User: How does a helical minibinder grip a site made mostly of β-strands, where small and polar side chains mingle with a few hydrophobic ones? The target is a Rossellomorea fructose-bisphosphate aldolase, possibly just one domain.

Target sequence: MHISRGAVISYINDEEYKELSTEGLDHPSKNDFRKFTFTLNIEHSEDVIKRDITFPDDQVWKKTIDTIDGQKRYWVGKGNEQNNEDENVVTYYREFIFYSKGLTNKDIKKALNTIEFEVYIETEVGTPTEETYRVGDYIEVPSQSGH

Starting binder: QAAGRLSREELRELFREILRAFRRDAEDAFKLLFRYRPRLTPEVYRAFFEIMFYLIARRAGGDGGDFDEDEFDFLFDDLMQLYAPELKRRRRRQ

The two are predicted to dock like this:
């Protein structure tokens, strides 16, 4: 079994910012917004007799980011998953843009660590694999200030 | 051969298509990669998947993350050498 996962918080580009509604924000700028991206890829052997993988739904992500300080933070998001029982590969992709002004990286990481992915894989012989991934543990966040 | 694996040149073209999709919409790039998965070795599939993380992180670092066509070819050659060196100069038997 091979598992690849990654989570990145990035700044958005000019094209992404142009498409956002900034009405009601105090002196908005592109740097007030960031994008969260999460991907998970699981490859397993054909001798798997049980596979149980639970993904958060779209509203879990929205609720999580909006509850950091009780104001609207979730702006726009999308994602997909491929979890076909006949295949030995499972993929999950999620991204969203959020209003990050006034939040520390610790605030964001703490909130995202409430979201967990549970993976259960059972083969005909041997011990089942059971793992839990907290999203915040994998987050890469670039420095806002260069050297 | 059952799966009809892509040749190195076909992999290069797929990689270019994936990166063009990534510029517009990273989600579409991942969907395209997944669609071609049956025609890739596990090593090539993983290499292409991991490069998507790299590109997302590179954009996060403030460099814009854009590539021109020449950068695609350099990135592809580096990626094949790092993750699939056996495909470097060989083609599948026809």
């Amino acid at each position: 079994m091979h598992i690849s996962r990654g989570a990145v918080i990035s700044y958005i580009n000019d094209e992404e910012y142009k498409e956002l509604s900034t009405e009601g924000l105090d002196h908005p700028s592109k740097n007030d917004f960031r994008k969260f991206t999460f991907t998970l890829n699981i490859e397993h052997s054909e001798d798997v007799i049980k596979r149980d993988i639970t993904f958060p739904d779209d509203q879990v992500w929205k609720k999580t980011i909006d509850t950091i300080d009780g104001q609207k933070r979730y702006w726009v998001g999308k994602g997909n998953e491929q979890n076909n029982e006949d295949e030995n590969v499972v993929t999950y992709y999620r991204e969203f843009i959020f209003y990050s002004k006034g939040l520390t990286n610790k605030d964001i990481k703490k909130a995202l660590n409430t979201i967990e992915f549970e993976v259960y894989i059972e083969t005909e012989v041997g011990t089942p694999t059971e793992e839990t991934y907290r999203v915040g543990d994998y987050i890469e966040v670039p420095s806002q200030s260069g050297h | 051969q059952a799966a009809g694996r892509l040749s190195r040149e076909e992999l290069r073209e797929l990689f270019r298509e994936i990166l063009r999709a990534f510029r517009r919409d990273a989600e579409d790039a991942f969907k395209l990669l997944f669609r071609y998965r049956p025609r890739l070795t596990p090593e090539v599939y993983r290499a292409f998947f991991e490069i998507m993380f790299y590109l997302i992180a590179r954009r996060a670092g403030g460099d814009g993350g854009d590539f021109d066509e020449d950068e695609f070819d350099f990135l592809f050659d580096d990626l094949m050498q790092l993750y699939a060196p056996e495909l470097k100069r060989r083609r599948r038997r026809q």

Advisor: It has to cover the nonpolar patches while giving buried polar groups hydrogen-bond partners. This binder faces the sheet with its second and third helices. All structures and outcomes here are computed, not measured.

User: Binder Glu27, in helix 2, packs against target Lys78, Gly79 and Tyr93 and hydrogen-bonds to Asn80. In helix 3, Arg46 touches target His2 and salt-bridges Glu43, while Phe49 rests on Asn41. Is E27T+R46N+F49Y predicted to bind tighter or looser than the start?

Advisor: Looser, in the prediction, with no reliable pose. Losing the salt bridge may matter, but the three mutations cannot be separated.

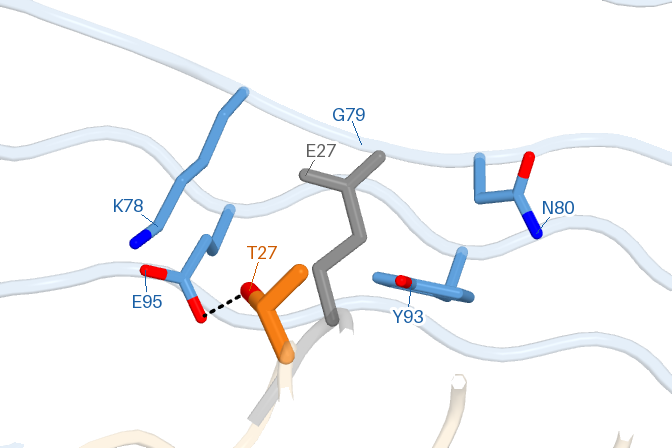
E27T near target Lys78, Asn80 and Tyr93, with the old side chain gray, the new one orange and target residues blue. Here and below, any dashes link polar atoms that lie close in one sampled model; the discussion ignores those that don't recur across predictions.

User: Binder Phe30 covers target Thr39 and Tyr93, Arg37 touches Val89, and Ile56 meets Val8 and Thr37. Does predicted binding drop with F30V+R37V+I56L?

Advisor: Yes, predicted binding drops sharply, and the placement is uncertain. Two short valines may leave gaps over the sheet.

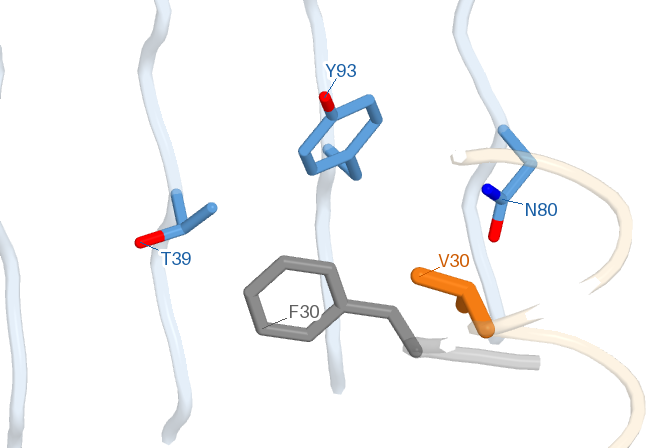
F30V overlaid on the earlier pose, near target Thr39 and Tyr93.

User: Binder Arg37 lies against target Val89, Phe53 over Gly6, and Arg59 near the like-charged Lys35. Is the target expected to be held less tightly after R37E+F53L+R59W?

Advisor: Yes, less tightly by prediction. Without a dependable pose, the cause stays open.

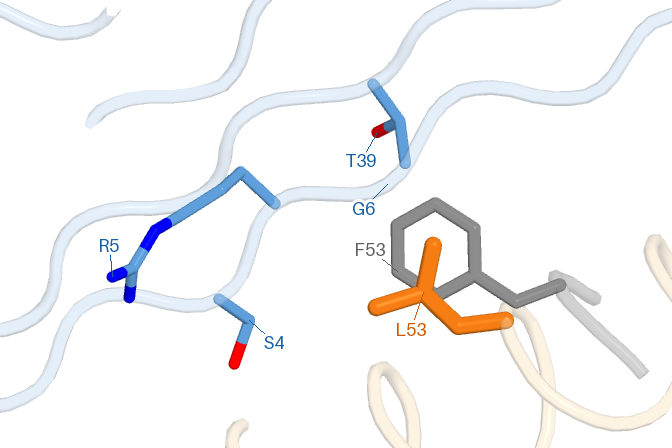
F53L near target Gly6 and Thr39.

User: Binder Phe34, in helix 2, spans target Gln82, Val89 and Thr91. Is F34T a stronger predicted binder than the current lead?

Advisor: No, it is predicted to be weaker, and no clear pose emerges. Threonine is probably too short to cover that patch.

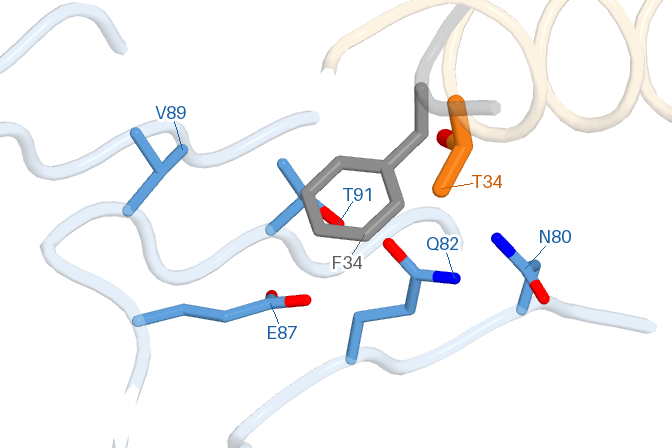
F34T near target Gln82, Val89 and Thr91.

User: F30T+R37M+F53Y alters the binder's contacts with target Thr39 and Tyr93, with Val89, and with Gly6, respectively. Which describes its prediction better, stronger or weaker?

Advisor: Much weaker, with no trustworthy pose. Both designs that shrink Phe30 fare very poorly, suggesting its ring matters, though both also replace Arg37.

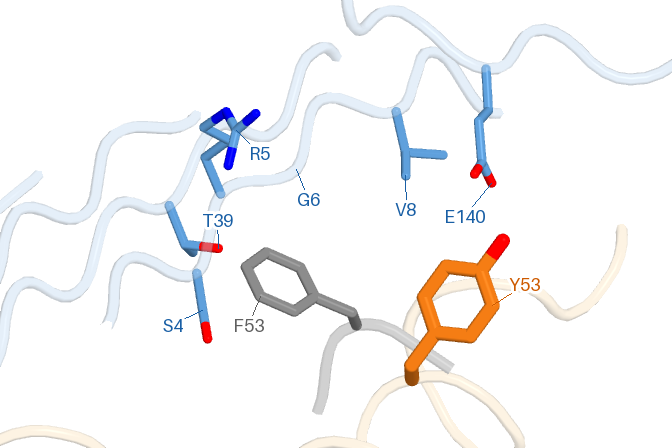
F53Y overlaid on the earlier pose, near target Gly6, Val8 and Thr39.

User: E27D+F34Y shortens the binder's acid beside target Lys78 and Asn80, and adds a hydroxyl to the ring on Gln82, Val89 and Thr91. Is modelled binding tighter or looser?

Advisor: Neither; modelled affinity is about the same. Asp27 keeps target Asn80 and Tyr93 but loses Lys78 and Gly79. Tyr34 leaves Val89 and hydrogen-bonds to Asn84 and Glu87, so gains and losses may cancel.

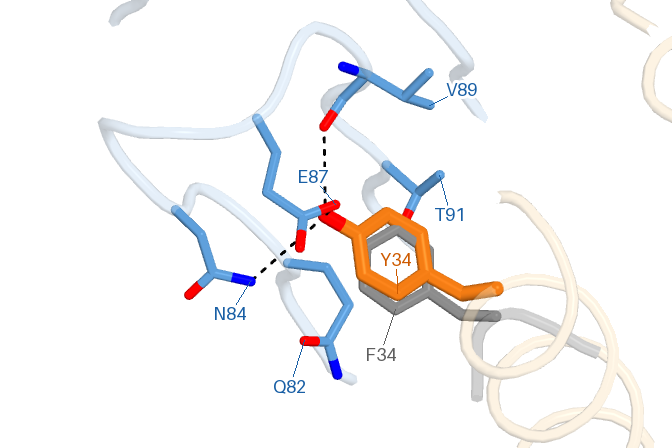
F34Y near target Gln82, Asn84, Glu87 and Thr91.

User: F34M+P42K replaces that same ring and a helix 3 proline grazing target Glu43. Does computed binding go down?

Advisor: No, computed binding rises, making this the current lead. Met34 lies along target Asn80, Glu81, Gln82 and Thr91, while Lys42 only brushes Glu43 and Val89. Binder Tyr45 switches its hydrogen bond from Asn41 to Thr91, and Phe49 gains Leu40 and Thr91. Flexible methionine may let the helices settle closer, though neither mutation is isolated.

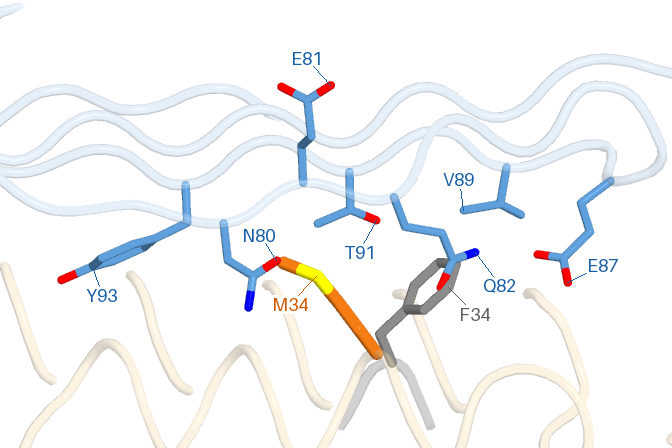
F34M near target Asn80, Glu81, Gln82 and Thr91.

User: Binder Arg37 now touches target Gln82 and Val89, and Ala57 in helix 3 skims Val8 and Glu140. Should we expect a looser hold after R37Q+A57S?

Advisor: Yes, a far looser one is predicted, with no settled pose. Losing arginine's reach and charge near target Glu87 could contribute, as could serine's weaker preference for helices.

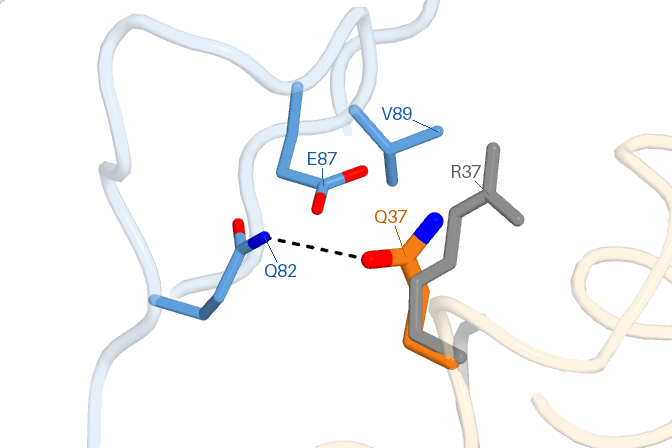
R37Q near target Gln82, Glu87 and Val89.

User: Binder Lys42 hardly reaches target Glu43 and Val89. Is K42R computed to be stronger than the current lead?

Advisor: No, it is computed as roughly equivalent, so lysine stays. Arginine packs against Glu43, but this peripheral contact apparently adds little.

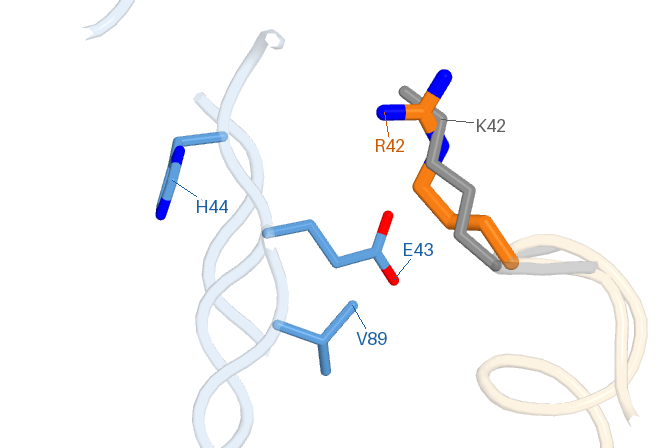
K42R near target Glu43, His44 and Val89.

User: Binder Glu27 sits on target Lys78, Gly79 and Tyr93, hydrogen-bonding to the Gly79 backbone. Gly61, in helix 3, just meets Pro142. Is E27F+G61A better described as stronger or weaker in the model?

Advisor: Stronger in the model, and it becomes the current lead. Phe27 covers target Lys78, Gly79, Asn80 and Tyr93, while Ala61 only grazes Pro142 and Gln144. A flat ring plausibly suits the strand exposed at glycine, and alanine may steady the helix; either could help.

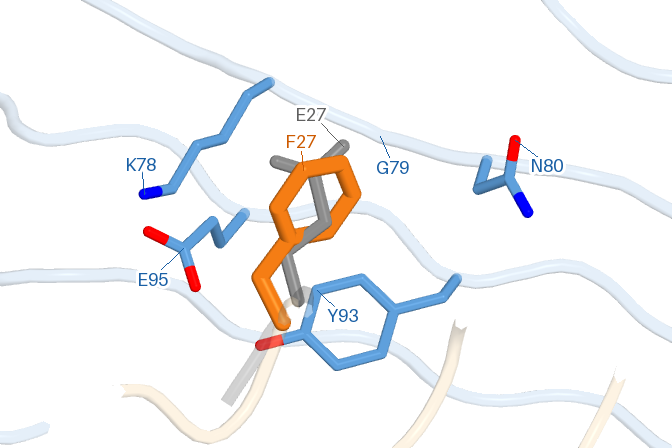
E27F near target Lys78, Gly79, Asn80 and Tyr93.

User: Binder Tyr45, in helix 3, packs against target Asn41 and Val89 and hydrogen-bonds to Thr91. Is Y45Q predicted tighter or looser?

Advisor: The prediction is far looser. Gln45 hydrogen-bonds to target Asn41, and binder Arg37 gains polar contacts with Glu87, Val89 and Thr91, but Lys31 and Glu50 lose their packing. The new bonds apparently cannot replace tyrosine's ring and hydroxyl.

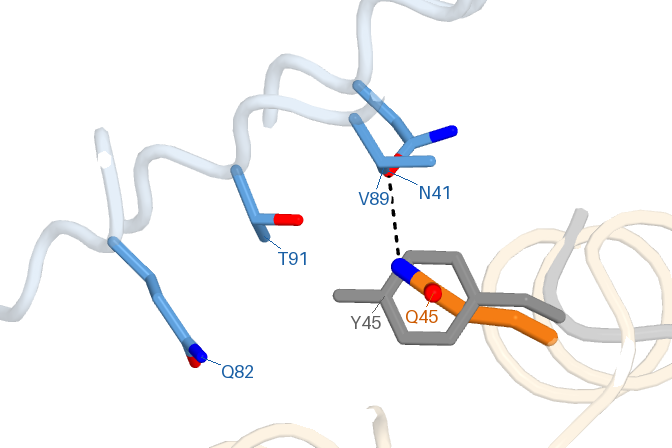
Y45Q near target Asn41, Val89 and Thr91.

User: Binder Phe53 lies across target Gly6, Ala7, Val8 and Thr39. Does F53N lower the predicted affinity?

Advisor: No, predicted affinity rises, and this is now the current lead. Asn53 hydrogen-bonds to target Thr39, and binder Met34 gains a backbone hydrogen bond to Gln82. A compact amide may serve the threonine's hydroxyl better than a bulky ring does.

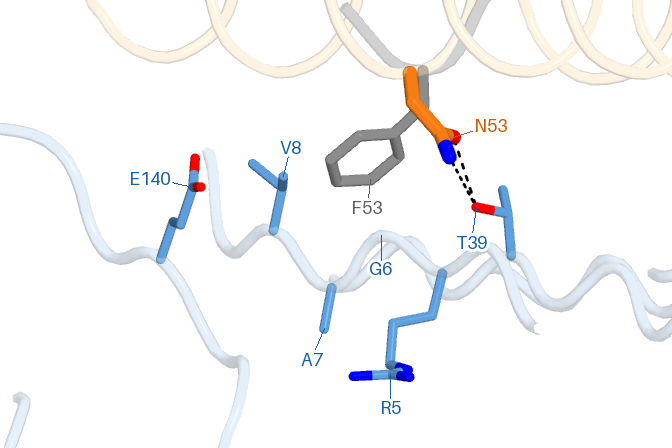
F53N near target Gly6, Val8 and Thr39.

User: Binder Arg37 rests on target Val89, and Ala60 in helix 3 on Ser10 and Pro142. Will modelled binding be less tight after R37K+A60L?

Advisor: Yes, less tight as modelled. Yet Lys37 salt-bridges target Glu87 and hydrogen-bonds to Gln82 and the Val89 backbone, while Leu60 reaches Val8, Glu140, Val141 and Pro142. Contacts with Ser10 and, from binder Lys31, Asn80 disappear, but the contacts do not clearly explain the decline.

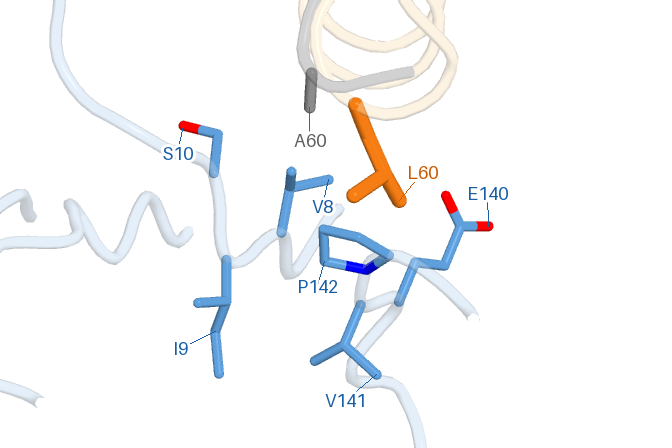
A60L near target Val8, Ser10, Glu140 and Pro142.

User: F27D+R37Y replaces the binder's ring on target Lys78, Gly79 and Tyr93, and its arginine on Val89. Is it predicted to be stronger than the current lead?

Advisor: No, weaker by prediction. Asp27 leaves Gly79 uncovered, and Tyr37 packs against Glu87 and Val89 but cannot form a salt bridge. Binder Met34 also loses its bond to Gln82, and Tyr45 its packing on Asn41, so the loss may be distributed.

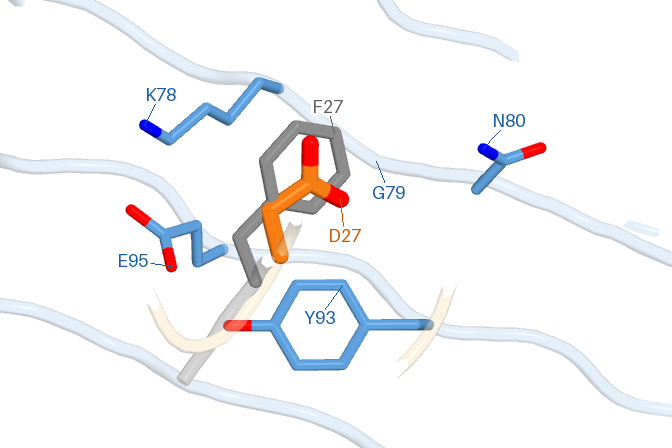
F27D near target Lys78, Gly79 and Tyr93.

User: Binder Lys31 in helix 2 touches target Asn80, Ala57 skims Val8 and Glu140, and Gln81 in helix 4 has no lasting contact. Which fits the prediction for K31T+A57F+Q81R, stronger or weaker?

Advisor: Stronger is the prediction, so it becomes the current lead. Thr31 hydrogen-bonds to target Asn80, Phe57 packs against Glu140 and Pro142, and Arg81 still makes no steady contact. Binder Arg37 gains a salt bridge to Glu87. The hydroxyl and ring are plausible contributors, though neither is tested alone.

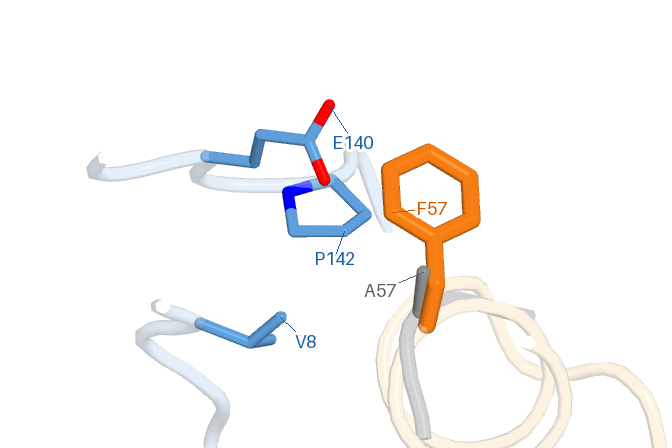
A57F near target Val8, Glu140 and Pro142.

User: Gln1, in the binder's opening loop, has no persistent target contact. Is Q1S computed to be tighter or looser?

Advisor: Neither; computed affinity stays about level, and Gln1 is kept. Ser1 merely brushes target Glu87, probably too lightly to matter.

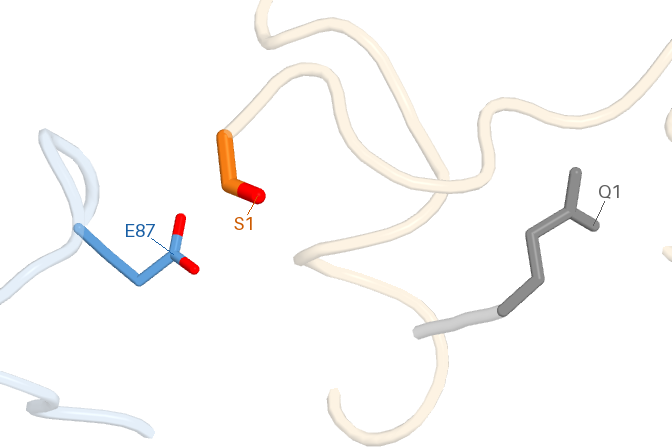
Q1S near target Glu87, with the old binder overlaid on the new pose.

User: Binder Phe27 covers target Lys78, Gly79 and Tyr93, with a backbone hydrogen bond to Tyr93. Does predicted binding fall with F27Y?

Advisor: No, predicted binding holds roughly steady, and Phe27 remains. Tyrosine makes the same contacts, suggesting the ring does the work.

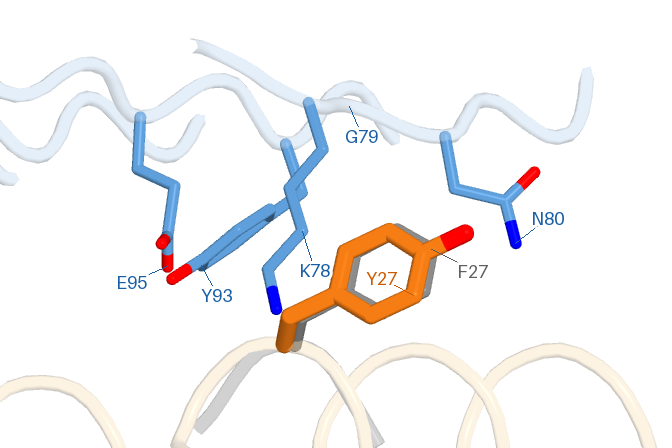
F27Y near target Lys78, Gly79 and Tyr93.

User: Which design is best overall?

Advisor: The one carrying E27F+K31T+F34M+P42K+F53N+A57F+G61A+Q81R. It is predicted to bind far better than the start, with a confidently modelled interface.

Final binder: QAAGRLSREELRELFREILRAFRRDAFDAFTLLMRYRPRLTKEVYRAFFEIMNYLIFRRAAGDGGDFDEDEFDFLFDDLMRLYAPELKRRRRRQ

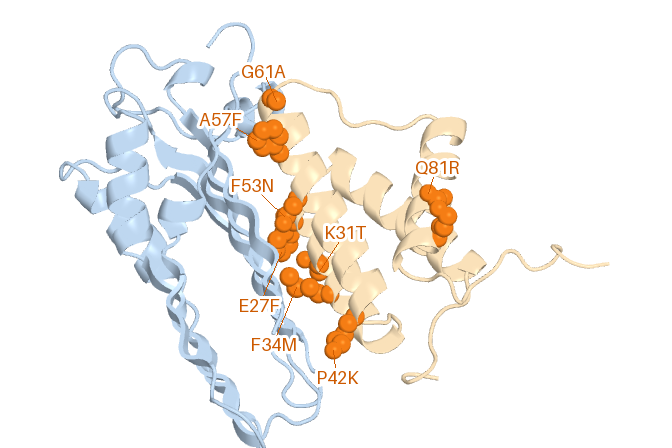
The final complex, with the target pale blue, the binder pale orange and side chains differing from the start as orange spheres.

User: What does this target want from a binder?

Advisor: The predictions favor broad side chains over the sheet, with a few well-placed polar partners. Single mutations support binder Tyr45 over target Asn41, Val89 and Thr91, Asn53 beside Thr39, and a large residue at 34 along Gln82 and Thr91. Phenylalanine and tyrosine serve about equally at 27, over Gly79 and Tyr93.

Combined mutations more tentatively favor binder Phe30 on target Thr39 and Tyr93, Thr31 at Asn80, Phe57 on Pro142, and Arg37 by Glu87 and Val89. Every design replacing Arg37 fares worse, though always alongside other changes. The final model also keeps binder Phe49 on Asn41 and Thr91, and Arg46 paired with Glu43.

The predictions discourage threonine at 34, glutamine at 45 and, less certainly, small residues at 30 or leucine at 60. Extra contacts alone do not guarantee better predicted binding.